Side-chain substitutions in a nanobody against SimB

The starting design was a 119-residue nanobody modelled against SimB, with all three CDRs on the target. All structures and binding effects described here were predicted, and none were measured.

Target sequence: MLIRLFLVLSFLTFNVFADEVDFSKVDCNSVETRKALIEEYNEILSSYGITVVDSYNQKTIQKEINKLVCYGVYKYSDGSSEYVIYKAYPNSLGELISEFKPINE

Starting nanobody: QVQLQESGGGLVQAGGSLRLSCAASGYTFSNRPMGWYRQAPGKEREFVAAILMFNLTLYADSVKGRFTISRDNAKNTVYLQMNSLKPEDTAVYYCAAGLRFGGSTFDYWGQGTQVTVSS

Co-folded model of the target and the binder:
């Protein structure tokens, strides 16, 4: 009981490197980046019964220190596809946040 | 349960090299943050290097150009190649890993491995 309290309370040394992450050399359409985007989105989608099987025509909309915006096509296991905006940026706690937002229309 | 196991520490002469390894178990970290911190006697734990999503790397100014972080996602292992070692690099080196996909925070820590650089 006391050991659990000690580990939870005394440890939280969050590393706030989000303001120092340099996305300026990232190419959203590179094979490496598209593979990582597929992996990341599939983790989010894992409980919904659909899988991203491909991503292509990614455009790098914004890339700088602490911010990345990608826009491209994601193809799903049911044969459908859609355009999705991906963003990476720091929240107010200094944590790097990644989000995917489908564009329908 | 996430477990981190460091290896590769030891005694080395100034100007020499060491390669640290940290193997992770408990789940796959392919695009999650992994990194290295160090703590010298009487000092606070300090950041050394991290590898983040898209294989983006960060280094402390004191090690930039001498240390290289890398990882092997198939082995869930992160490496720290330390070249041109100085007595000031003497410390316990800790591996760290984060849970958030695409994040930059560290939630799990290894037990540390001693690196001693003699003059």
């Amino acid at each position: 009981m006391l050991i659990r309290l000690f580990l939870v309370l005394s440890f939280l040394t969050f590393n706030v490197f989000a303001d120092e992450v340099d996305f300026s050399k990232v190419d959203c359409n590179s094979v490496e980046t598209r593979k990582a985007l597929i992996e990341e989105y599939n983790e989010i989608l894992s409980s919904y019964g659909i899988t991203v099987v491909d991503s292509y025509n990614q455009k790098t909309i914004q890339k700088e220190i602490n911010k990345l915006v990608c826009y491209g096509v994601y193809k799903y296991s049911d044969g459908s596809s859609e355009y999705v905006i991906y963003k990476a940026y720091p929240n107010s706690l200094g944590e790097l946040i990644s989000e995917f937002k489908p564009i329908n229309e | 349960q996430v477990q981190l196991q460091e290896s590769g520490g030891g005694l080395v002469q100034a100007g020499g090299s060491l390669r640290l390894s940290c193997a992770a178990s408990g789940y796959t970290f392919s695009n999650r943050p992994m990194g290295w911190y160090r703590q010298a006697p009487g000092k606070e734990r300090e950041f050394v290097a991290a590898i983040l999503m898209f294989n983006l790397t960060l280094y402390a100014d004191s090690v930039k150009g001498r240390f290289t972080i890398s990882r092997d996602n198939a082995k869930n292992t992160v490496y720290l190649q330390m070249n041109s070692l100085k007595p000031e690099d003497t410390a316990v080196y800790y591996c760290a890993a984060g849970l958030r996909f695409g994040g930059s925070t560290f939630d799990y820590w290894g037990q540390g491995t001693q690196v001693t650089v003699s003059s």

Numbering runs sequentially along each chain, without an antibody scheme. In CDR2, binder F54 sat among target F23, T33, A36, L37, L68 and Y86, while binder L52, L56 and L58 covered the stretch from target E20 to V26. In CDR1, S30 hydrogen-bonded to target E39 and R32 formed a salt bridge with target E43, both on an acidic helix. CDR3 reached target E40, E95 and L96. Each variant was made from the best design so far, called the parent, and every substitution was in the binder.

1. T105E replaced a CDR3 threonine that rested against target E95. Relative to the parent, the variant was predicted to bind worse. It gave no reliable pose, but in this arrangement of the loop, a carboxylate may have been repelled by target E95.

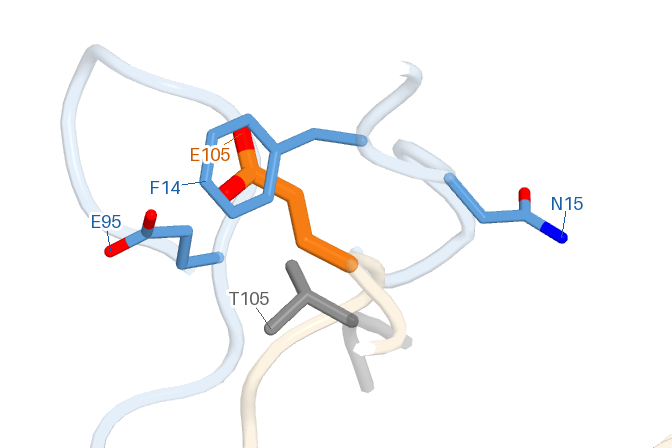
T105E laid onto the parent's pose, with the old side chain gray, the new one orange, and target F14, N15 and E95 blue. The close-ups each come from a single predicted structure, whose polar contacts are dashed; the discussion ignores those that don't recur across predictions.

2. F101R+S104E changed two CDR3 residues: F101 lay against target E40, and S104 hydrogen-bonded to the backbone of target L96. Checked in silico, the pair looked like a large downgrade. The complex could not be modelled with confidence, so neither substitution could be singled out.

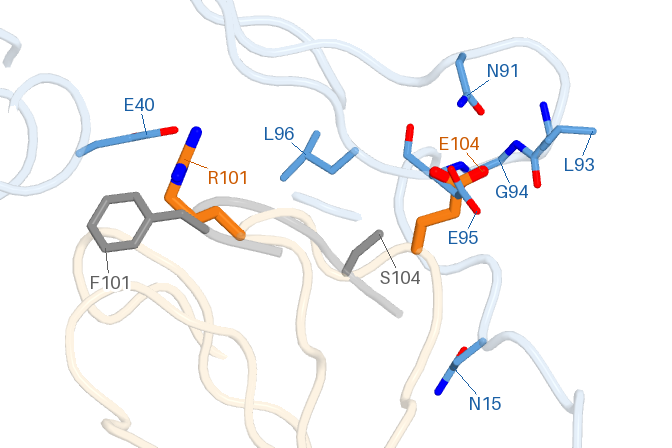
F101R+S104E laid onto the parent's pose, near target E40, E95 and L96.

3. L58Q+G102S altered a CDR2 leucine touching target E20 and V21 and a CDR3 glycine that only grazed target L96 and S98. Scoring suggested much better binding, and this variant became the parent. Q58 hydrogen-bonded to the backbone of target E20, and S102 to that of target L96, against which it also packed. The pose shifted, bringing binder M53 onto target A36, L37 and E40. Neutral polar side chains can pair with exposed backbone without adding charge, which may explain the gain, though the two substitutions were not separated here.

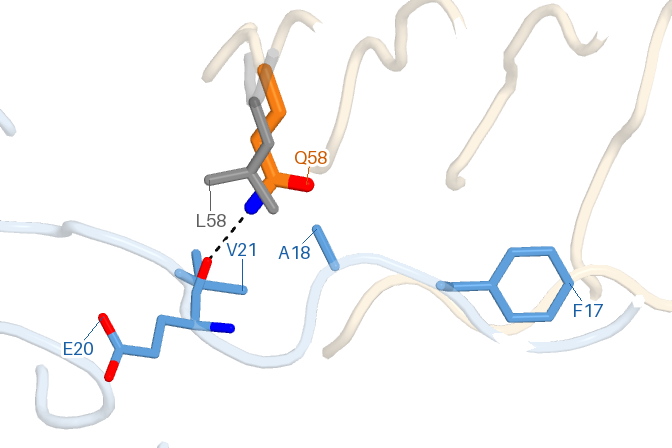
L58Q beside target F17, A18, E20 and V21.

4. L52A shortened a CDR2 leucine that contacted target V21. It left the binder's predicted hold on the target far looser than the parent's. A52 made no lasting contact, and binder S102 lost its hydrogen bond to target L96, although framework F47 picked up target F17. A methyl group was probably too short to fill the space beside the target valine.

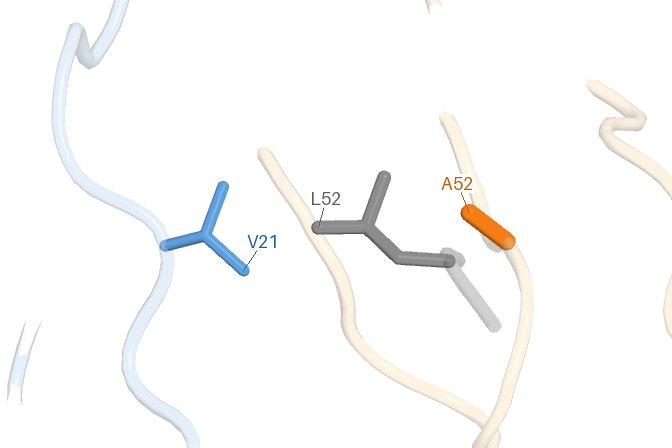
L52A beside target V21.

5. M53I+S104D changed the CDR2 methionine lying on target A36, L37 and E40, and a CDR3 serine that by then had no stable partner. The computed effect on binding was favorable, and both substitutions were carried forward. I53 touched only target A36. D104 packed against target A18 and hydrogen-bonded to the backbone of target D19, despite their like charges. Either that added attachment or the less flexible isoleucine could have been responsible.

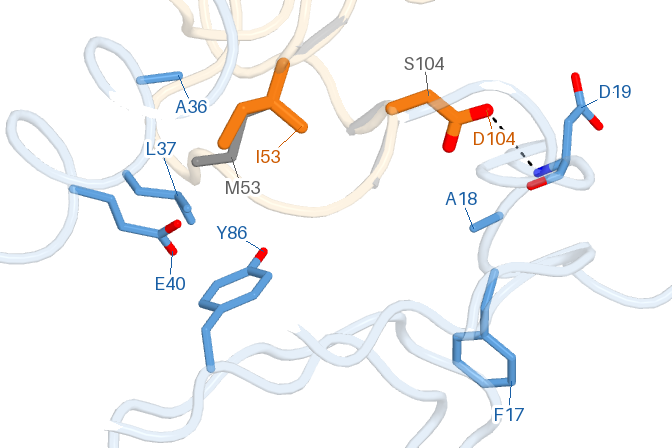
M53I+S104D with target A18, D19, A36, L37 and E40.

6. L52H+S102Y replaced the leucine on target V21 and the serine that bonded to the target L96 backbone and touched target L96 and I97. Assessed computationally, the variant fell far short of the parent. No dependable pose emerged. Histidine may have been too polar for the valine contact, or tyrosine too bulky for the serine's place.

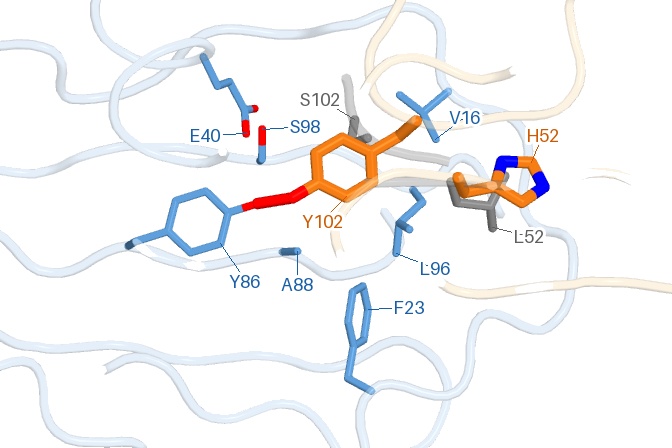
L52H+S102Y with target F23, E40, Y86, L96 and S98.

7. F54Y+N55H changed neighbours in CDR2: F54 occupied the largely hydrophobic pocket around target F23 and L37, and N55 hydrogen-bonded to target E32. Compared with the parent, the variant was expected to bind far worse. Its placement was too uncertain to read contacts from. Burying a hydroxyl and disturbing the bonds to target E32 were both plausible costs.

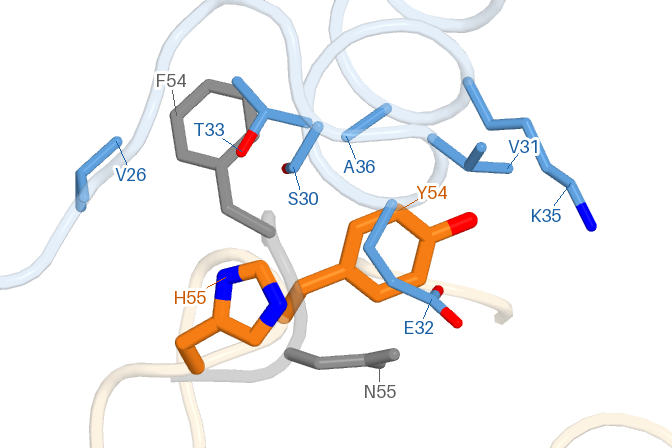
F54Y+N55H with target V26, E32, T33, K35 and A36.

8. T105E was tried on the current parent, in which T105 had no persistent target contact. In silico it looked like a wash, and it was not kept. E105 lay near the like charge of target E95. The difference from variant 1 may have arisen because the threonine no longer had a contact to lose.

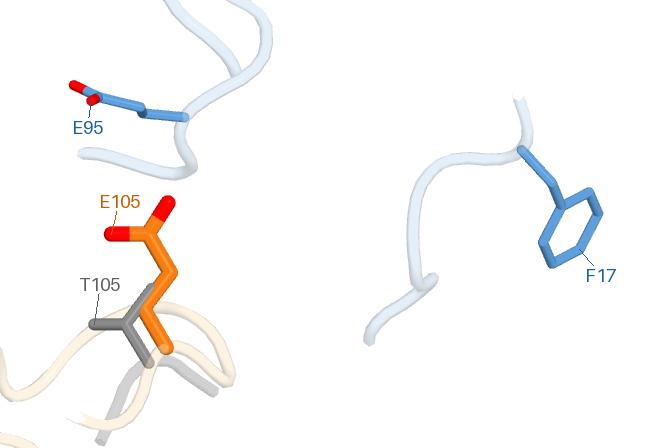
T105E near target F17 and E95.

9. Q58W+R100V replaced two side chains that hydrogen-bonded to target backbone, Q58 at target E20 and CDR3 R100 at target L96. Scoring pointed to much poorer binding. There was no trustworthy pose, but valine has no side-chain donor and tryptophan is shaped very differently from glutamine, so both bonds may have been lost.

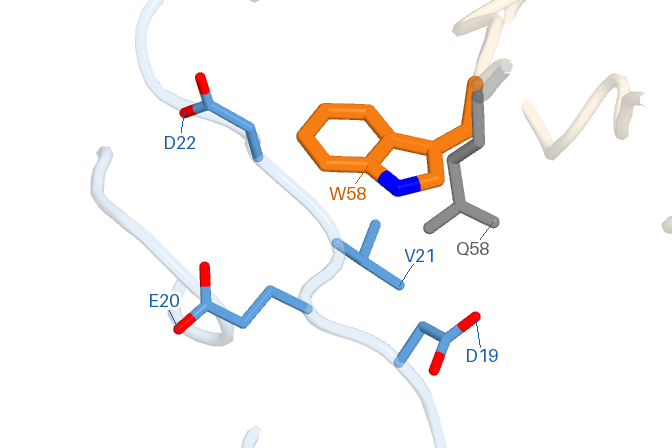
Q58W laid onto the parent's pose, beside target D19, E20, V21 and D22.

10. S102R+G103Y enlarged the serine on target L96 and I97 and an adjacent glycine that brushed target V21 and L96. The pair left the modelled hold looser than the parent's. R102 formed a salt bridge with target E95, and Y103 hydrogen-bonded to target E40, Y86, L96 and S98. However, the pose moved: binder R100 lost its backbone bond, I53 left target A36, and F101 left target E39. The new contacts apparently did not repay the displacement of existing ones.

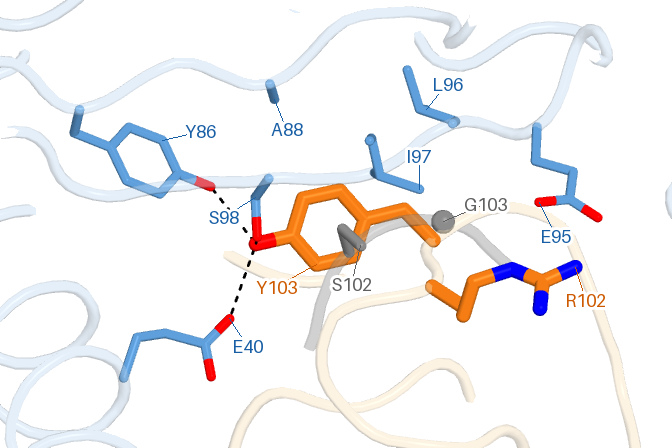
S102R+G103Y with target E40, Y86, E95, L96 and S98.

11. L56I swapped a CDR2 leucine on target F23 and V26 for its isomer. The predicted effect on binding was favorable, and the variant became the parent. I56 kept both contacts and also reached target V21. Branching closer to the backbone may have fitted this hydrophobic patch more snugly, a subtlety that the contacts alone could not establish.

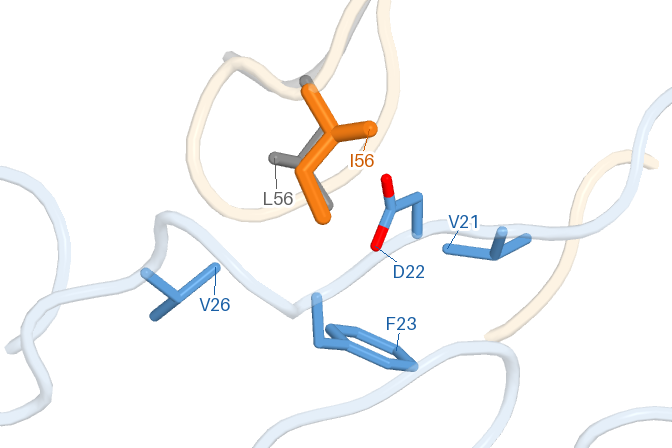
L56I with target V21, D22, F23 and V26.

12. F54I+F101R removed two aromatic rings, one in the target pocket and one lying across target E39, E40 and E43. On computational assessment, the variant greatly underperformed the parent. The model did not settle on a pose. Isoleucine probably filled the pocket less fully, but its effect could not be separated from the arginine's.

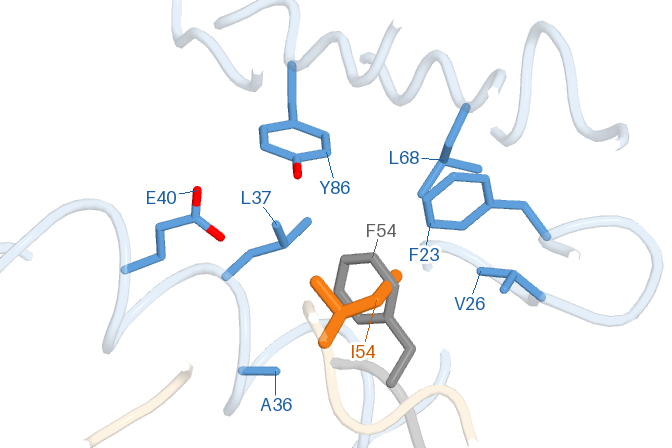
F54I with target F23, V26, A36, L37, L68 and Y86.

13. I56L+Q58L restored two starting leucines, where I56 touched target V21, F23 and V26 and Q58 bonded to the target E20 backbone. Relative to the parent, predicted binding was far worse. The pose shifted, and L56 retained the same partners, while L58 only skimmed target A18, D19 and E20. Since the loss seemed larger than the gain from L56I alone, the glutamine's hydrogen bond probably mattered too.

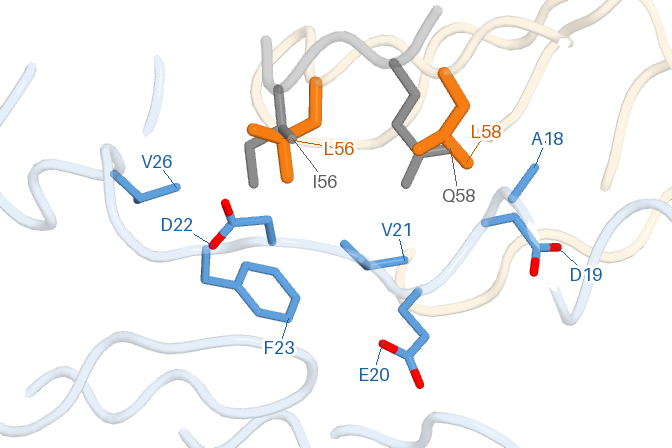
I56L+Q58L with target A18, D19, E20, V21, F23 and V26.

14. S30Y+F54L changed the CDR1 serine bonded to target E39 and the pocket phenylalanine. An in silico check indicated a large downgrade. Y30 lay against target K35 and E39, but L54 reached only target V26 and T33. In the shifted pose, binder L52 lost target V21 and binder I56 lost target V26. An underfilled pocket may have unsettled the rest of CDR2, although the tyrosine could have contributed.

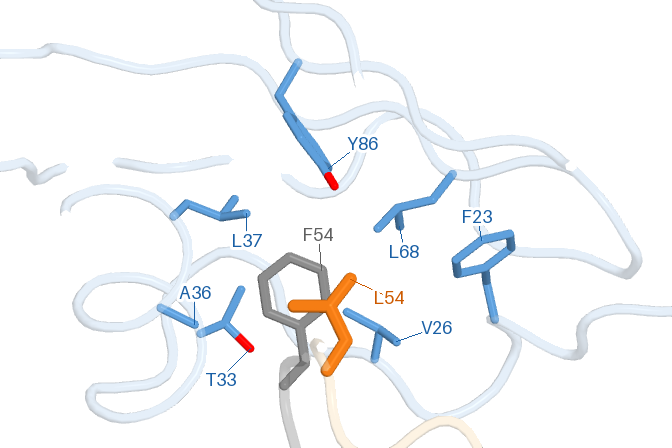
F54L with target F23, V26, T33, A36, L37, L68 and Y86.

15. L99R put a charge at a CDR3 position with no regular target contact. Scoring suggested much weaker binding. R99 found no partner either, yet the binder moved, losing the contacts of I53 with target A36, R100 with the target L96 backbone, and F101 with target E39. The effect was presumably indirect, with the leucine helping to support the loop's shape.

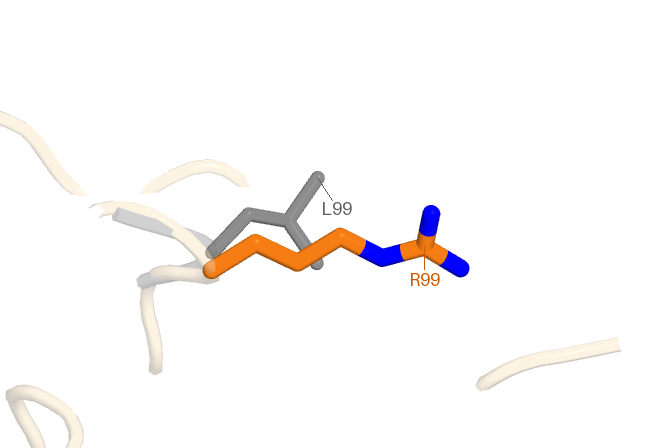
L99R with the parent laid onto the new pose and no target residue close enough to draw.

16. S30G+M34A trimmed two CDR1 residues, the serine bonded to target E39 and a methionine without a consistent target contact. This left the computed hold far looser than the parent's. G30 hardly reached target E39, the pose changed, and binder F101 came off target E39 and E40. The missing hydroxyl, a more flexible backbone or lost internal support from M34 could each have played a part.

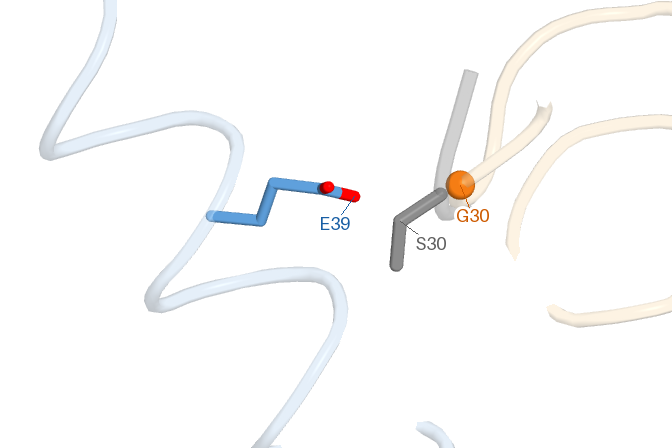
S30G beside target E39.

17. S30E+F54L again replaced the serine on target E39 and the ring in the pocket. The modelled effect on binding was strongly detrimental. E30 formed a salt bridge with target K35, but L54 touched only target T33. As the pose shifted, binder L52, I56 and Q58 each lost a contact. The resemblance to variant 14 pointed toward F54L, though it was never tried alone.

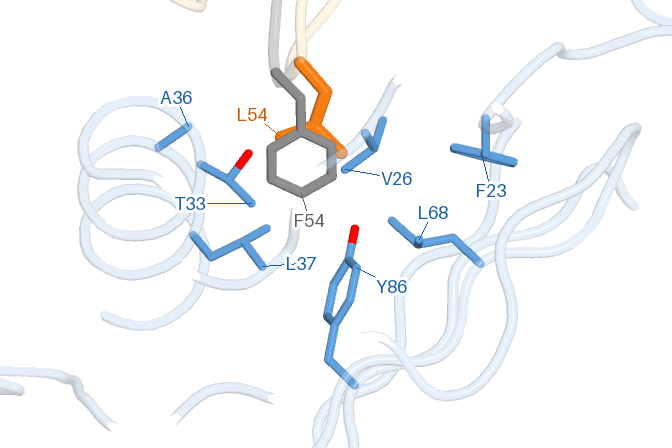
F54L among target F23, V26, T33, A36, L37, L68 and Y86.

18. F101R, now on its own, replaced the ring spanning target E39, E40 and E43. Assessed in the model, it performed far below the parent. R101 made salt bridges with target E40 and E43, but the binder shifted, F54 lost target V26, and R100 lost its bond to target L96. The ring probably suited the glutamates' nonpolar stems, whereas surface salt bridges often gain little after the cost of shedding water.

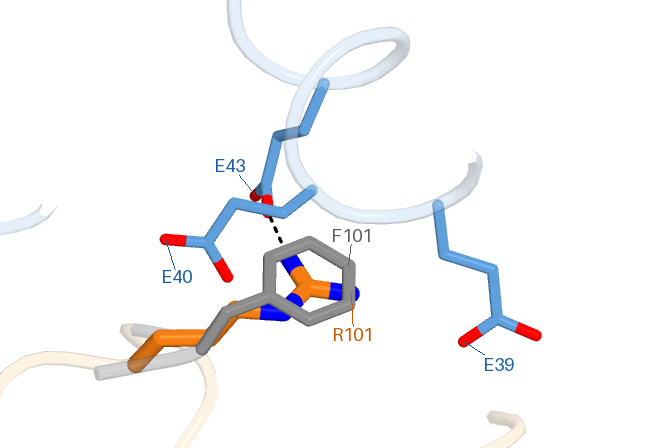
F101R with target E39, E40 and E43.

19. S30F+S102N replaced one serine bonded to target E39 and another resting on target L96 and I97. Against the parent, the variant was predicted to bind worse. F30 packed against target E39 without the hydrogen bond. N102 bonded to target E40 and S98 and kept target L96, but no longer touched target I97. Either exchange could have caused the loss.

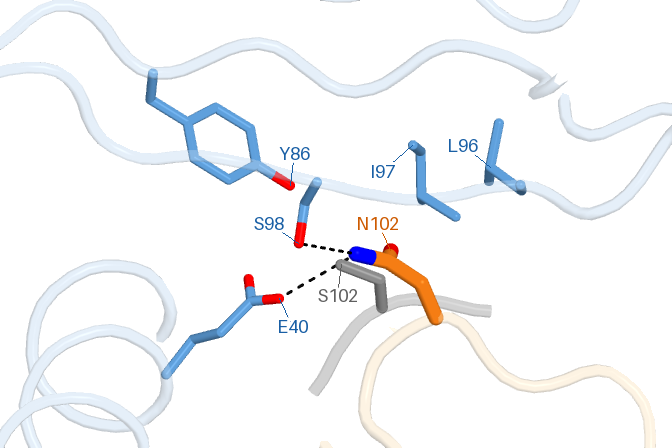
S102N with target E40, Y86, L96, I97 and S98.

The best design overall was variant 11, carrying M53I+L56I+L58Q+G102S+S104D. It was predicted to bind far better than the start, and its interface was modelled with confidence.

Final nanobody: QVQLQESGGGLVQAGGSLRLSCAASGYTFSNRPMGWYRQAPGKEREFVAAILIFNITQYADSVKGRFTISRDNAKNTVYLQMNSLKPEDTAVYYCAAGLRFSGDTFDYWGQGTQVTVSS

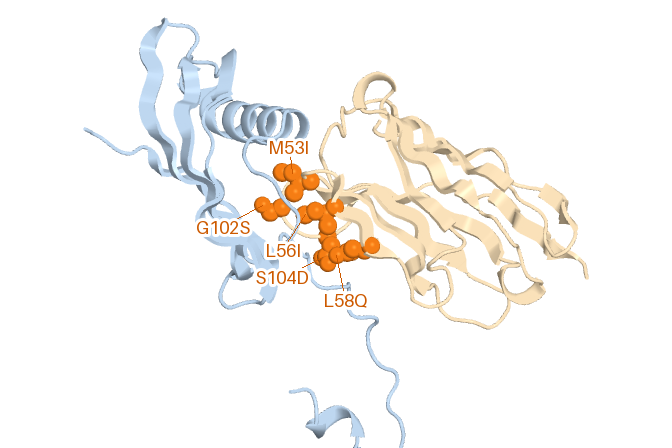
The whole final complex, with SimB pale blue, the nanobody pale orange, and side chains that differ from the start as orange spheres.

The predictions favored a hydrophobic CDR2, with phenylalanine at binder position 54 in the target pocket, leucine at 52 on target V21, and isoleucine at 56 across target V21, F23 and V26. Around it, they favored hydrogen bonds to target backbone, from binder Q58 to target E20 and from binder R100 to target L96, with a small serine at binder position 102. Binder I53 and D104 were supported only as a pair. The target's acidic helix was met by binder S30, N31 and R32, and by F101, where a ring was strongly preferred to arginine.

The predictions argued against shrinking binder L52 or placing arginine at binder positions 99 or 101. Every variant that replaced binder S30 or F54, or enlarged S102, also lost ground, though always alongside a second substitution. Added salt bridges brought no predicted gain when existing packing and backbone hydrogen bonds were lost with them.